# A two-helix minibinder against ribonuclease VapC

The target, ribonuclease VapC from Actinomycetes: MLADKSAFEWVLRDDHAAADFAEITSAPGSLVASCHLTALEIGYSARSHQDYLAKITGQKSLVWLPLTEEVMDRALTVQGILAERGGHRLPIPDLIIAATAEVHGATVLHVDSDYQTIAEITGQPQHRLRTS

The starting design, a 78-residue minibinder: GEESEEEREKRKTVERIIKMLEKVIKLNGERIEKLIKEAKEEKSGKKKEELETIIILIHNRVVHFIIYFGVYIKNILN

The two are predicted to dock like this:
């Protein structure tokens, strides 16, 4: 499982997301990973220096999937496919995080429909946390 | 005194994290117990080593979650 910013945020504020997170990440063979881009986005959302340090320290305790040249090339390819359909304006972090998961064989864990849109193109596994 | 809306939301967030961690610990602990029994009964050395490796991975997953979400609890309570 590669978790994006929306997964980490929703777990903190929604009982259904927290329960689903506990279940899906406890399944056999499951690991929760992050990546540099997820960590950067979480750091961007921090409200103070102390909040930033806490959030980044938490992210560093996880396994991180590398952002390689192959990942970046794949993100660009998927953006190009979206452009053929008139939809190339998906957020750049979503494209890169989805490509990171795809290249490394991880499922994207999220609460963000962009990953469902990307998966319609790539066929990659993704899990939307239950909410409400 | 009376709890502010901000204090109430912080308390709810802490309670949510603790409840989630309790569920993670319970589910993974039950899995670990089953794997320990299976490994003790396994006669194949290779299969036994595979089971023991899975137990360590599950243990590390639980530790990572406790560290990660524990940072949020500490931050909220301070």
């Amino acid at each position: 499982m590669l978790a994006d910013k929306s997964a980490f945020e929703w777990v903190l504020r929604d009982d259904h997301a927290a329960a689903d997170f506990a279940e899906i990440t406890s399944a056999p063979g499951s690991l929760v990973a992050s990546c540099h881009l997820t960590a950067l986005e979480i750091g961007y959302s921090a409200r103070s220096h102390q909040d930033y340090l806490a959030k980044i320290t938490g992210q560093k305790s996880l396994v991180w999937l590398p952002l390689t040249e192959e990942v970046m090339d794949r993100a660009l390819t998927v953006q190009g496919i979206l452009a053929e359909r008139g939809g190339h304006r998906l957020p750049i972090p979503d494209l890169i995080i989805a490509a990171t998961a795809e290249v490394h064989g991880a499922t994207v864990l999220h609460v963000d429909s962009d990953y469902q849109t990307i998966a319609e193109i790539t066929g990659q596994p993704q899990h939307r946390l239950r909410t409400s | 005194g009376e709890e502010s809306e901000e204090e109430r939301e912080k308390r709810k967030t802490v309670e949510r994290i603790i409840k989630m961690l309790e569920k993670v610990i319970k589910l993974n602990g039950e899995r670990i117990e089953k794997l320990i029994k299976e490994a003790k009964e396994e006669k194949s050395g290779k299969k036994k080593e595979e089971l023991e490796t899975i137990i360590i991975l599950i243990h590390n997953r639980v530790v990572h979650f406790i560290i990660y979400f524990g940072v949020y609890i500490k931050n909220i309570l301070n």

In the starting model, binder helix 1 lay along the target stretch from Val11 to Pro28, which includes the acidic Asp15 and Glu23. Binder helix 2 covered a hydrophobic patch formed by target Phe8, Val11, Leu12, Phe21, Val32 and Leu62, and ran beside the target helix bearing Ala54 to Ser61. All structures and outcomes here were computed, and none was measured in an experiment.

Each variant was made from the best design so far and compared with it. Substitutions always refer to the binder, and they were carried forward only where stated.

## Helix 1 and the edges of the site

Ile17Thr with Asn28Leu was predicted to be detrimental to binding, relative to the starting design. Binder Ile17 had rested against target Leu12, and binder Asn28 had hydrogen-bonded to target Ser26. Threonine offers less nonpolar surface and a leucine side chain cannot hydrogen-bond, so either could have mattered. The variant could not be placed reliably on the target, leaving its contacts unknown.

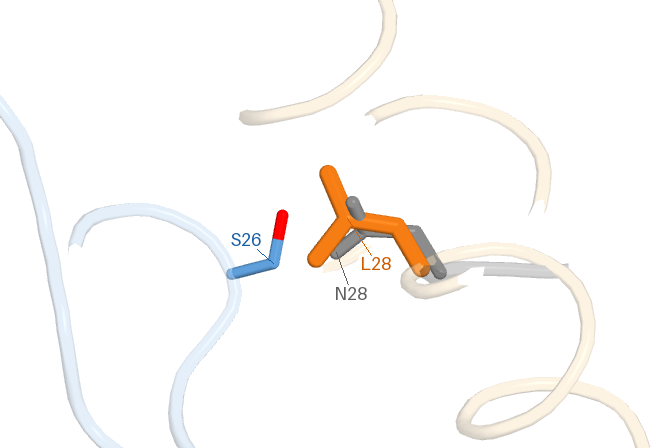
Asn28Leu near target Ser26, with the variant laid onto the earlier design's pose, the old side chain in gray, the new one in orange and the target in blue. Only one of the repeated predictions is pictured each time, with dashes for its possible hydrogen bonds; the discussion ignores those that don't recur across predictions.

Computationally, the binder carrying Met20Ile and Arg31Val bound less favorably than the starting design. Binder Met20 had lain among target Val11, Ala18, Phe21 and Ala22, and binder Arg31 against target Pro28. No trustworthy complex emerged to explain the result. Both new residues are shorter and β-branched, which may have cost reach or helix stability.

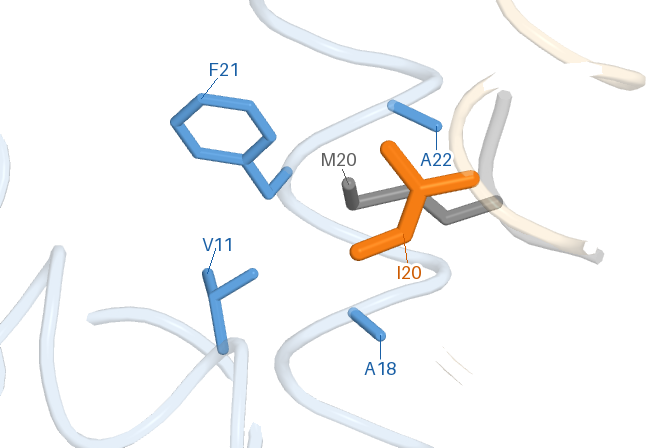
Met20Ile with target Val11, Ala18, Phe21 and Ala22.

With Arg16Pro and Asn75Ser, the modelled interaction was undermined. Binder Arg16 had formed a salt bridge with target Asp15 and a hydrogen bond to the backbone of target Leu12, while binder Asn75 had touched target Ala54. The variant's binding mode was uncertain. Proline lacks the charge and tends to break helices, a plausible cause that this pair did not isolate.

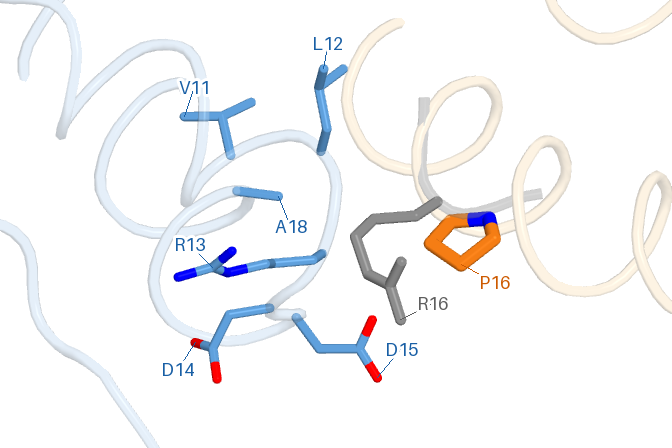
Arg16Pro, laid onto the earlier design's pose, with target Val11 to Asp15 and Ala18.

## The central face of the two helices

His64Gly was predicted to make the binder bind far better. Binder His64 had only grazed target Ser61 and Val63, and glycine likewise made little contact, near target Gly58 and Ser61. Its neighbours shifted, however: binder Phe65 reached target Phe8, and binder Arg61 met target Val32 and Leu62 while leaving Ser26 and Ala27. Binder Thr13 lost its packing against target Leu12. Removing a bulky ring probably let helix 2 settle onto the hydrophobic patch, outweighing glycine's usual cost in a helix. This became the best design so far, and Gly64 was carried forward.

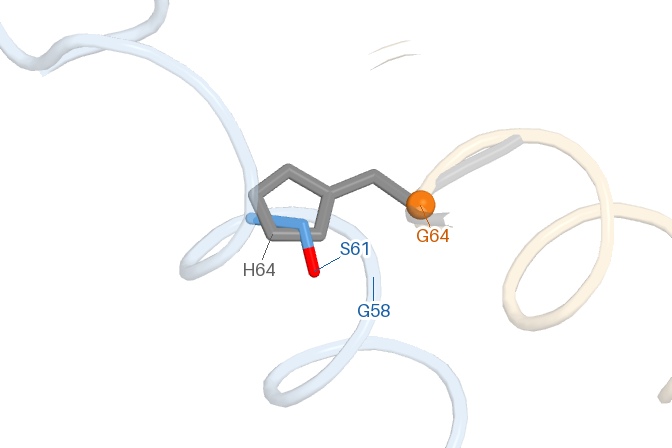
His64Gly with target Gly58 and Ser61, the old binder laid onto the new pose.

Per the model, Met20Ala with Arg31Glu probably left recognition of the target intact. Binder Ala20 gave up methionine's packing against target Val11, Ala18 and Phe21, retaining only marginal contact. Binder Glu31 lay against target Pro28, whereas arginine had just brushed target Gly29. Binder Leu57 and Phe65 picked up target Val63 and Leu62, respectively, which may have offset the loss.

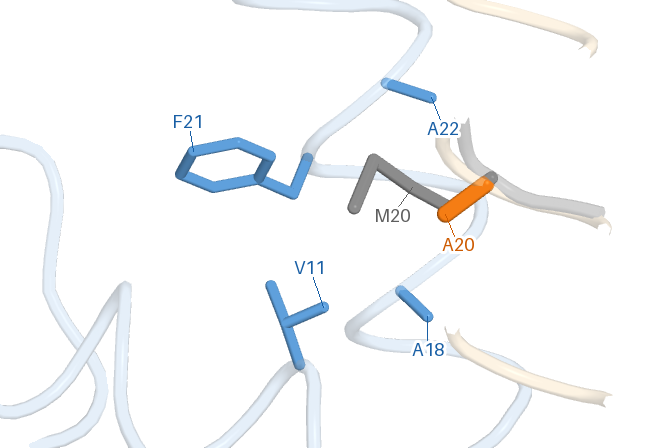
Met20Ala with target Val11, Ala18, Phe21 and Ala22.

Arg16Asp with Tyr68Leu was expected to be highly detrimental to binding, relative to the best design so far. Binder Asp16 held none of arginine's contacts, and its charge was ill suited to target Asp14 and Asp15. Binder Leu68 scarcely reached target Phe8, where tyrosine had packed against target Phe8, Ile42 and Lys55. Helix 1 also lost its salt bridge to target Glu23 and its hydrogen bond to target Ser26. Either substitution could have contributed.

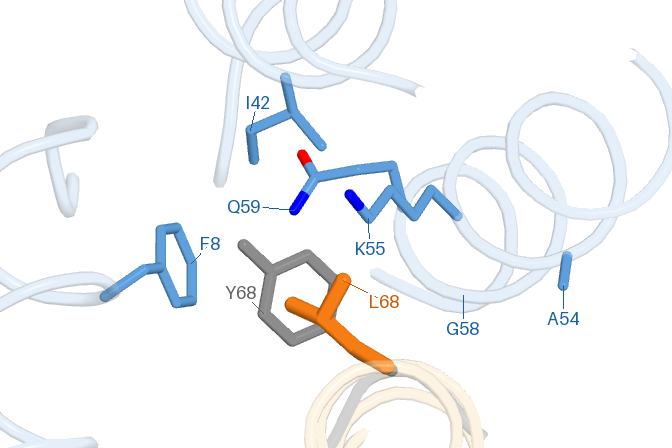
Tyr68Leu with target Phe8, Ile42, Ala54, Lys55, Gly58 and Gln59.

In the computation, the binder carrying Arg61Phe and Phe69Leu bound far less favorably than the best design so far. Binder Phe61 packed against target Phe21, Thr25, Val32 and Leu62 but lacked arginine's hydrogen bonds to the backbone of target Thr25 and Ser30. Binder Phe69 had nestled among target Phe8, Val11, Leu12 and Phe21, of which leucine only skimmed Leu12. Uncovering that patch seemed the likelier cause, though the effects were not separated.

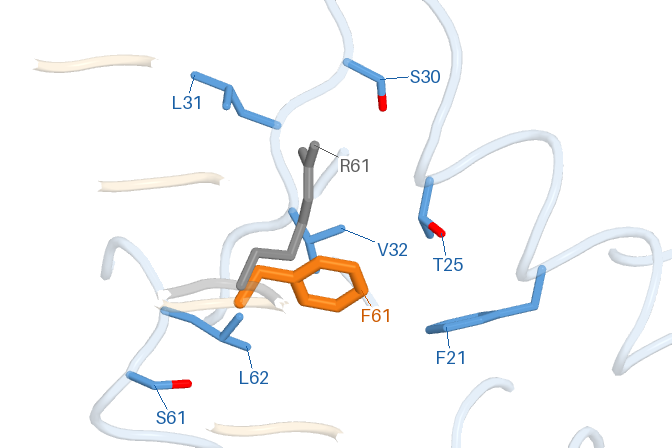
Arg61Phe with target residues including Phe21, Thr25, Ser30, Val32 and Leu62.

## Helix 2 on either side of the hydrophobic patch

With Val71Ser, the predicted interaction was essentially undisturbed. Binder Val71 had leaned on target Ala54 and Lys55, whereas serine only lightly touched those residues and target Asp51. Binder Lys74 gained a hydrogen bond to target Gln50 as binder Tyr72 lost one to target Lys55. This largely polar rim apparently did not need valine's nonpolar surface. The best design so far stayed unchanged.

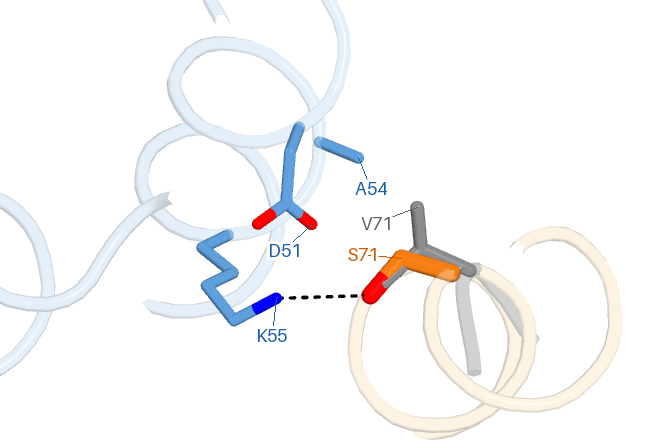
Val71Ser with target Asp51, Ala54 and Lys55.

Arg61Met together with Val71Ser was predicted to make the binder bind better. Binder Met61 gave up arginine's hydrogen bonds to the target backbone, kept target Val32 and Leu62, and added target Leu31. Binder Arg31 took over the bond to the backbone of target Ser30, and binder Leu57 also reached target Leu31. Because Val71Ser alone had been neutral, the gain probably came from methionine, whose flexible chain can fit among nonpolar residues without burying a charge. Both substitutions were carried forward in the new best design so far.

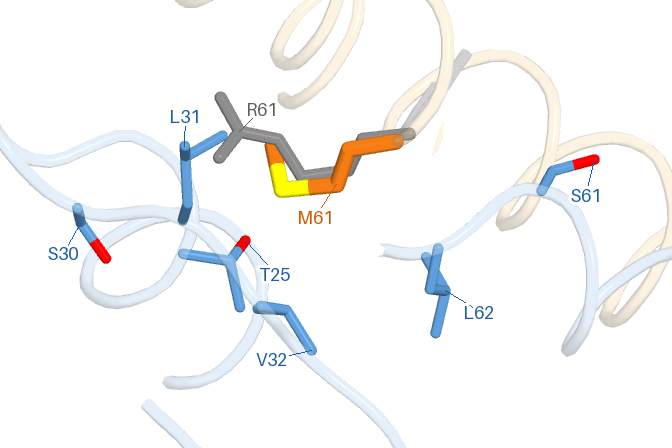
Arg61Met with target Thr25, Ser30, Leu31, Val32, Ser61 and Leu62.

## Helix 1 along target Leu12 to Ser30

According to the model, Arg16Met with Lys74Leu probably impaired recognition severely. Binder Met16 still lay along target Leu12 to Asp15 and Ala18, but without the salt bridge to Asp15 or the hydrogen bond to the Leu12 backbone. Binder Lys74 had hardly touched target Gln50, and leucine there made no lasting contact. The lost polar bonds at position 16 were the more plausible explanation, suggesting that packing alone was insufficient.

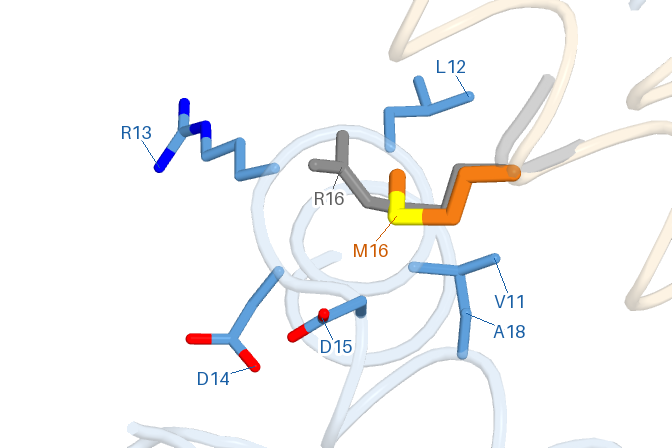
Arg16Met with target Val11 to Asp15 and Ala18.

Arg31Val with Met61Phe was predicted to be strongly detrimental to binding. Binder Arg31 had been hydrogen-bonding to the backbone of target Ser26, Ala27 and Ser30, which a valine side chain cannot do. A rigid ring might also have fitted target Leu31, Val32 and Leu62 less easily than binder Met61. Both explanations remained conjecture, since the model found no dependable placement for this variant.

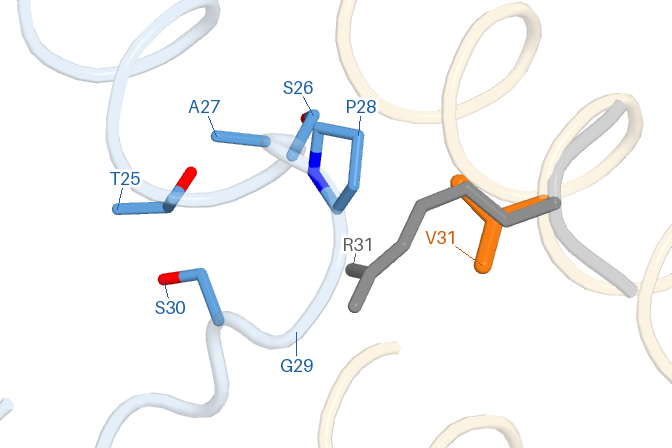
Arg31Val, laid onto the earlier design's pose, with target Thr25 to Ser30.

Computationally, the binder carrying Arg16Glu bound much less favorably than the best design so far. Of arginine's partners, binder Glu16 touched only target Asp15, now setting one negative charge beside another. The backbone hydrogen bond was gone, and binder Met20 lost target Val11. This single substitution tied the loss to position 16, most likely because attraction had become repulsion.

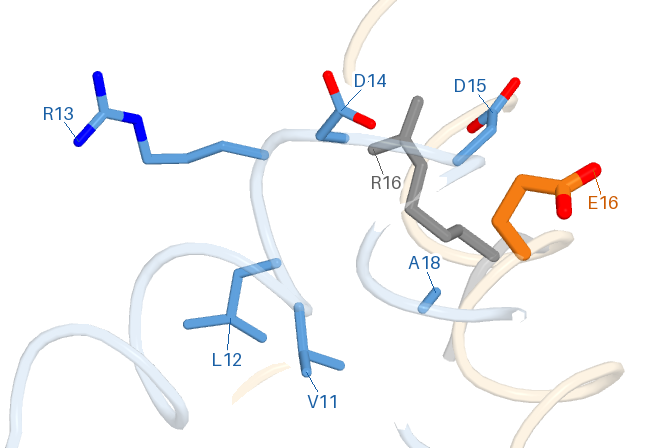
Arg16Glu with target Val11 to Asp15 and Ala18.

Owing to Met20Gln, the modelled interaction was weakened. Binder Gln20 kept target Val11 and Ala18 but lost target Phe21. Alanine had also lost that contact without a net penalty, albeit alongside Arg31Glu in an earlier design. The cost here may therefore have come from pressing a polar amide against a nonpolar surface.

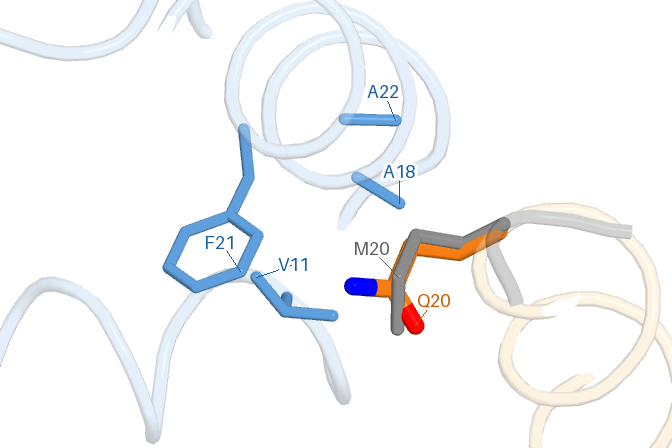
Met20Gln with target Val11, Ala18, Phe21 and Ala22.

Arg16Lys was predicted to make the binder bind worse. Binder Lys16 preserved the salt bridge with target Asp15 and packing against target Leu12 and Ala18, but lost the backbone hydrogen bond and contact with target Arg13 and Asp14. Binder Phe69 also slipped off target Leu12. The penalty was smaller than with glutamate, suggesting that positive charge did part of the work and arginine's broad guanidinium group supplied more.

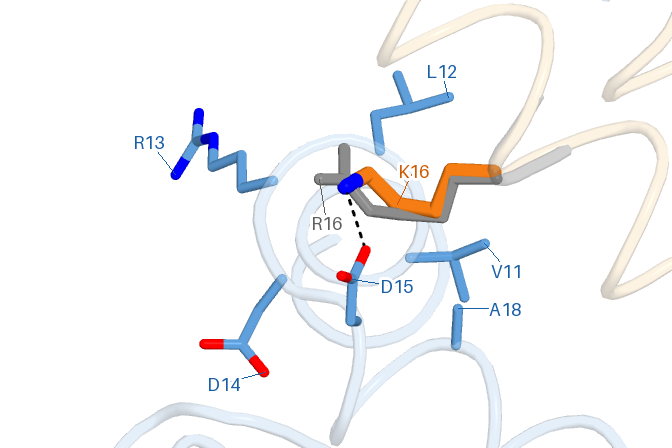
Arg16Lys with target Val11 to Asp15 and Ala18.

## The polar rim and the aromatic core

Per the model, Thr13Ile with Asn75Arg probably left recognition unchanged. Binder Ile13 packed against target Leu12, which threonine had only grazed. Binder Arg75 replaced asparagine's hydrogen bond to target Asp51 with a salt bridge, but came close to the positive target Arg47 and Lys55. Attraction and repulsion may have roughly cancelled on this rim of mixed charge.

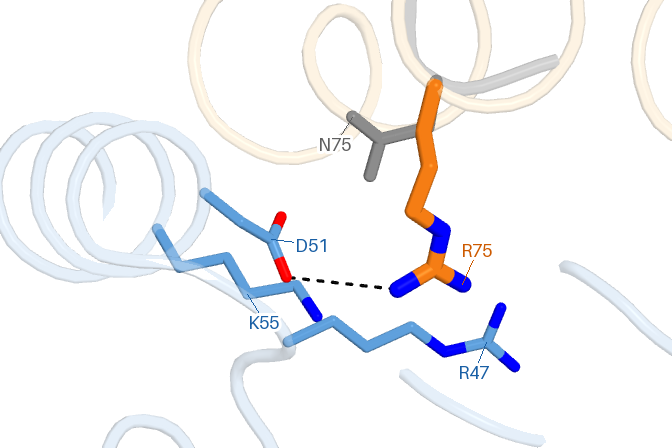
Asn75Arg with target Arg47, Asp51 and Lys55.

Ile58Val with Phe69Gln was expected to be very detrimental to binding. Binder position 58 had only faint contact with target Leu31 before and after. Binder Gln69, by contrast, lost target Phe21 and merely brushed target Phe8, Val11 and Leu12. As with leucine earlier, the contacts pointed to the missing ring at position 69, although neither replacement was tried alone.

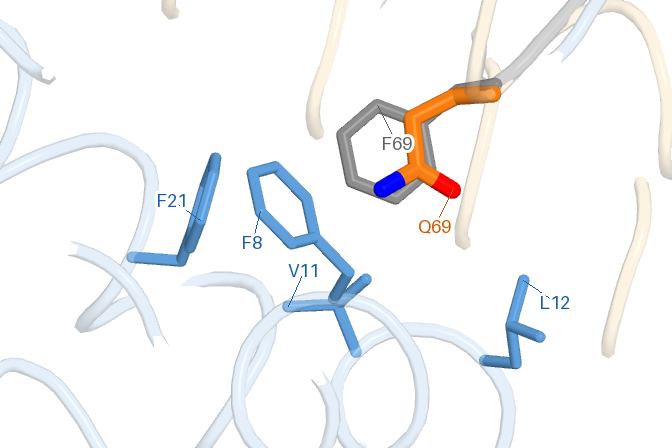
Phe69Gln with target Phe8, Val11, Leu12 and Phe21.

In the computation, the binder carrying Phe65Gln bound less favorably than the best design so far. Binder Phe65 had spanned target Phe8, Phe21, Thr25, Val32 and Leu62, of which glutamine retained only Val32. Binder Met20 also lost target Phe21, and binder Leu57 lost target Val63. An amide was presumably a poor match for such hydrophobic surroundings.

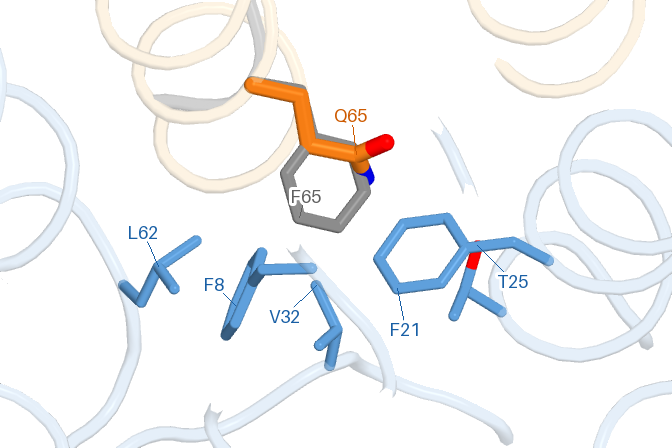
Phe65Gln with target Phe8, Phe21, Thr25, Val32 and Leu62.

With Phe65Leu and Ser71Asn, the predicted interaction held about steady. Binder Leu65 kept only target Phe21 of the ring's partners. Binder Asn71 hydrogen-bonded to target Asp51 and packed against target Ala54, both of which serine had only skimmed, and binder Ile58 settled against target Leu31. Leucine shed packing much as glutamine had, so either its nonpolar character was enough or the gains elsewhere compensated.

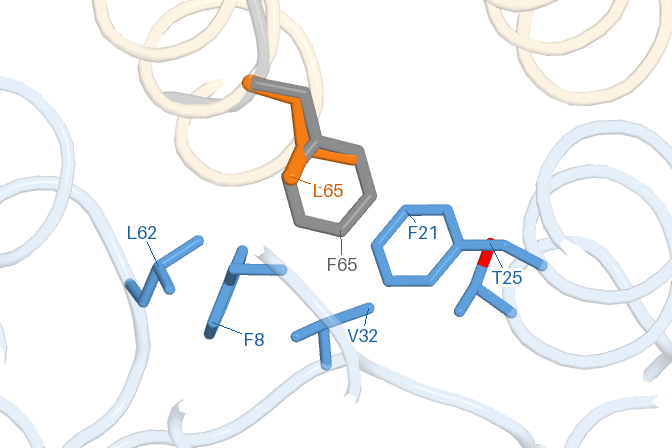
Phe65Leu with target Phe8, Phe21, Thr25, Val32 and Leu62.

According to the model, Ile54Glu with Tyr68Thr probably enhanced recognition of the target. Binder Glu54 just reached target Gly29, where isoleucine had made no stable contact. Binder Thr68 kept target Phe8, released target Ile42 and Lys55, and hydrogen-bonded to target Gln59. New hydrogen bonds joined binder Ser71 to target Lys55 and, through backbone, binder Asn75 to target Arg47. The smaller residue at 68 may have let helix 2 engage the polar rim, but Glu54 could also have contributed. Both substitutions were kept.

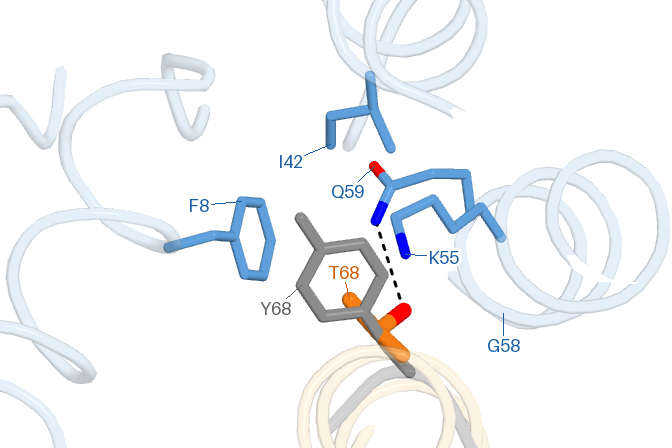
Tyr68Thr with target Phe8, Ile42, Lys55, Gly58 and Gln59.

## The whole interface

That last variant was the best overall, combining Ile54Glu, Arg61Met, His64Gly, Tyr68Thr and Val71Ser. It was predicted to bind far better than the starting design, and its interface was modelled with confidence.

The final sequence: GEESEEEREKRKTVERIIKMLEKVIKLNGERIEKLIKEAKEEKSGKKKEELETEIILIHNMVVGFIITFGSYIKNILN

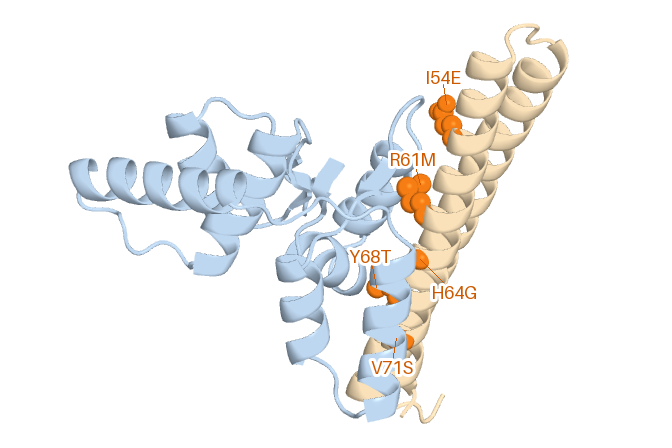
The final complex, with the target in pale blue, the binder in pale orange and the side chains that differ from the start as orange spheres.

On binder helix 1, the predictions favored arginine at 16, which paired with target Asp15 and bonded to the backbone of target Leu12. Even lysine fell short. Methionine suited binder position 20, with alanine tolerated in one pairing. Binder Lys23, Asn28 and Arg31 added polar contacts from target Glu23 to Ser30, though their individual worth was not established.

On binder helix 2, the predictions favored covering the target's hydrophobic patch with flexible methionine at 61, phenylalanine or possibly leucine at 65, and phenylalanine at 69. Glycine in place of histidine at 64 gave the clearest gain, apparently by making room. Toward the rim, they favored threonine at 68, at least alongside binder Glu54, and accepted valine, serine or asparagine at 71.

The predictions argued against negative charge at binder position 16 and against glutamine at 20 or 65. With less certainty, because these substitutions came only in pairs, they also disfavored proline or methionine at 16, valine at 31, phenylalanine at 61 and loss of the aromatic ring at 69.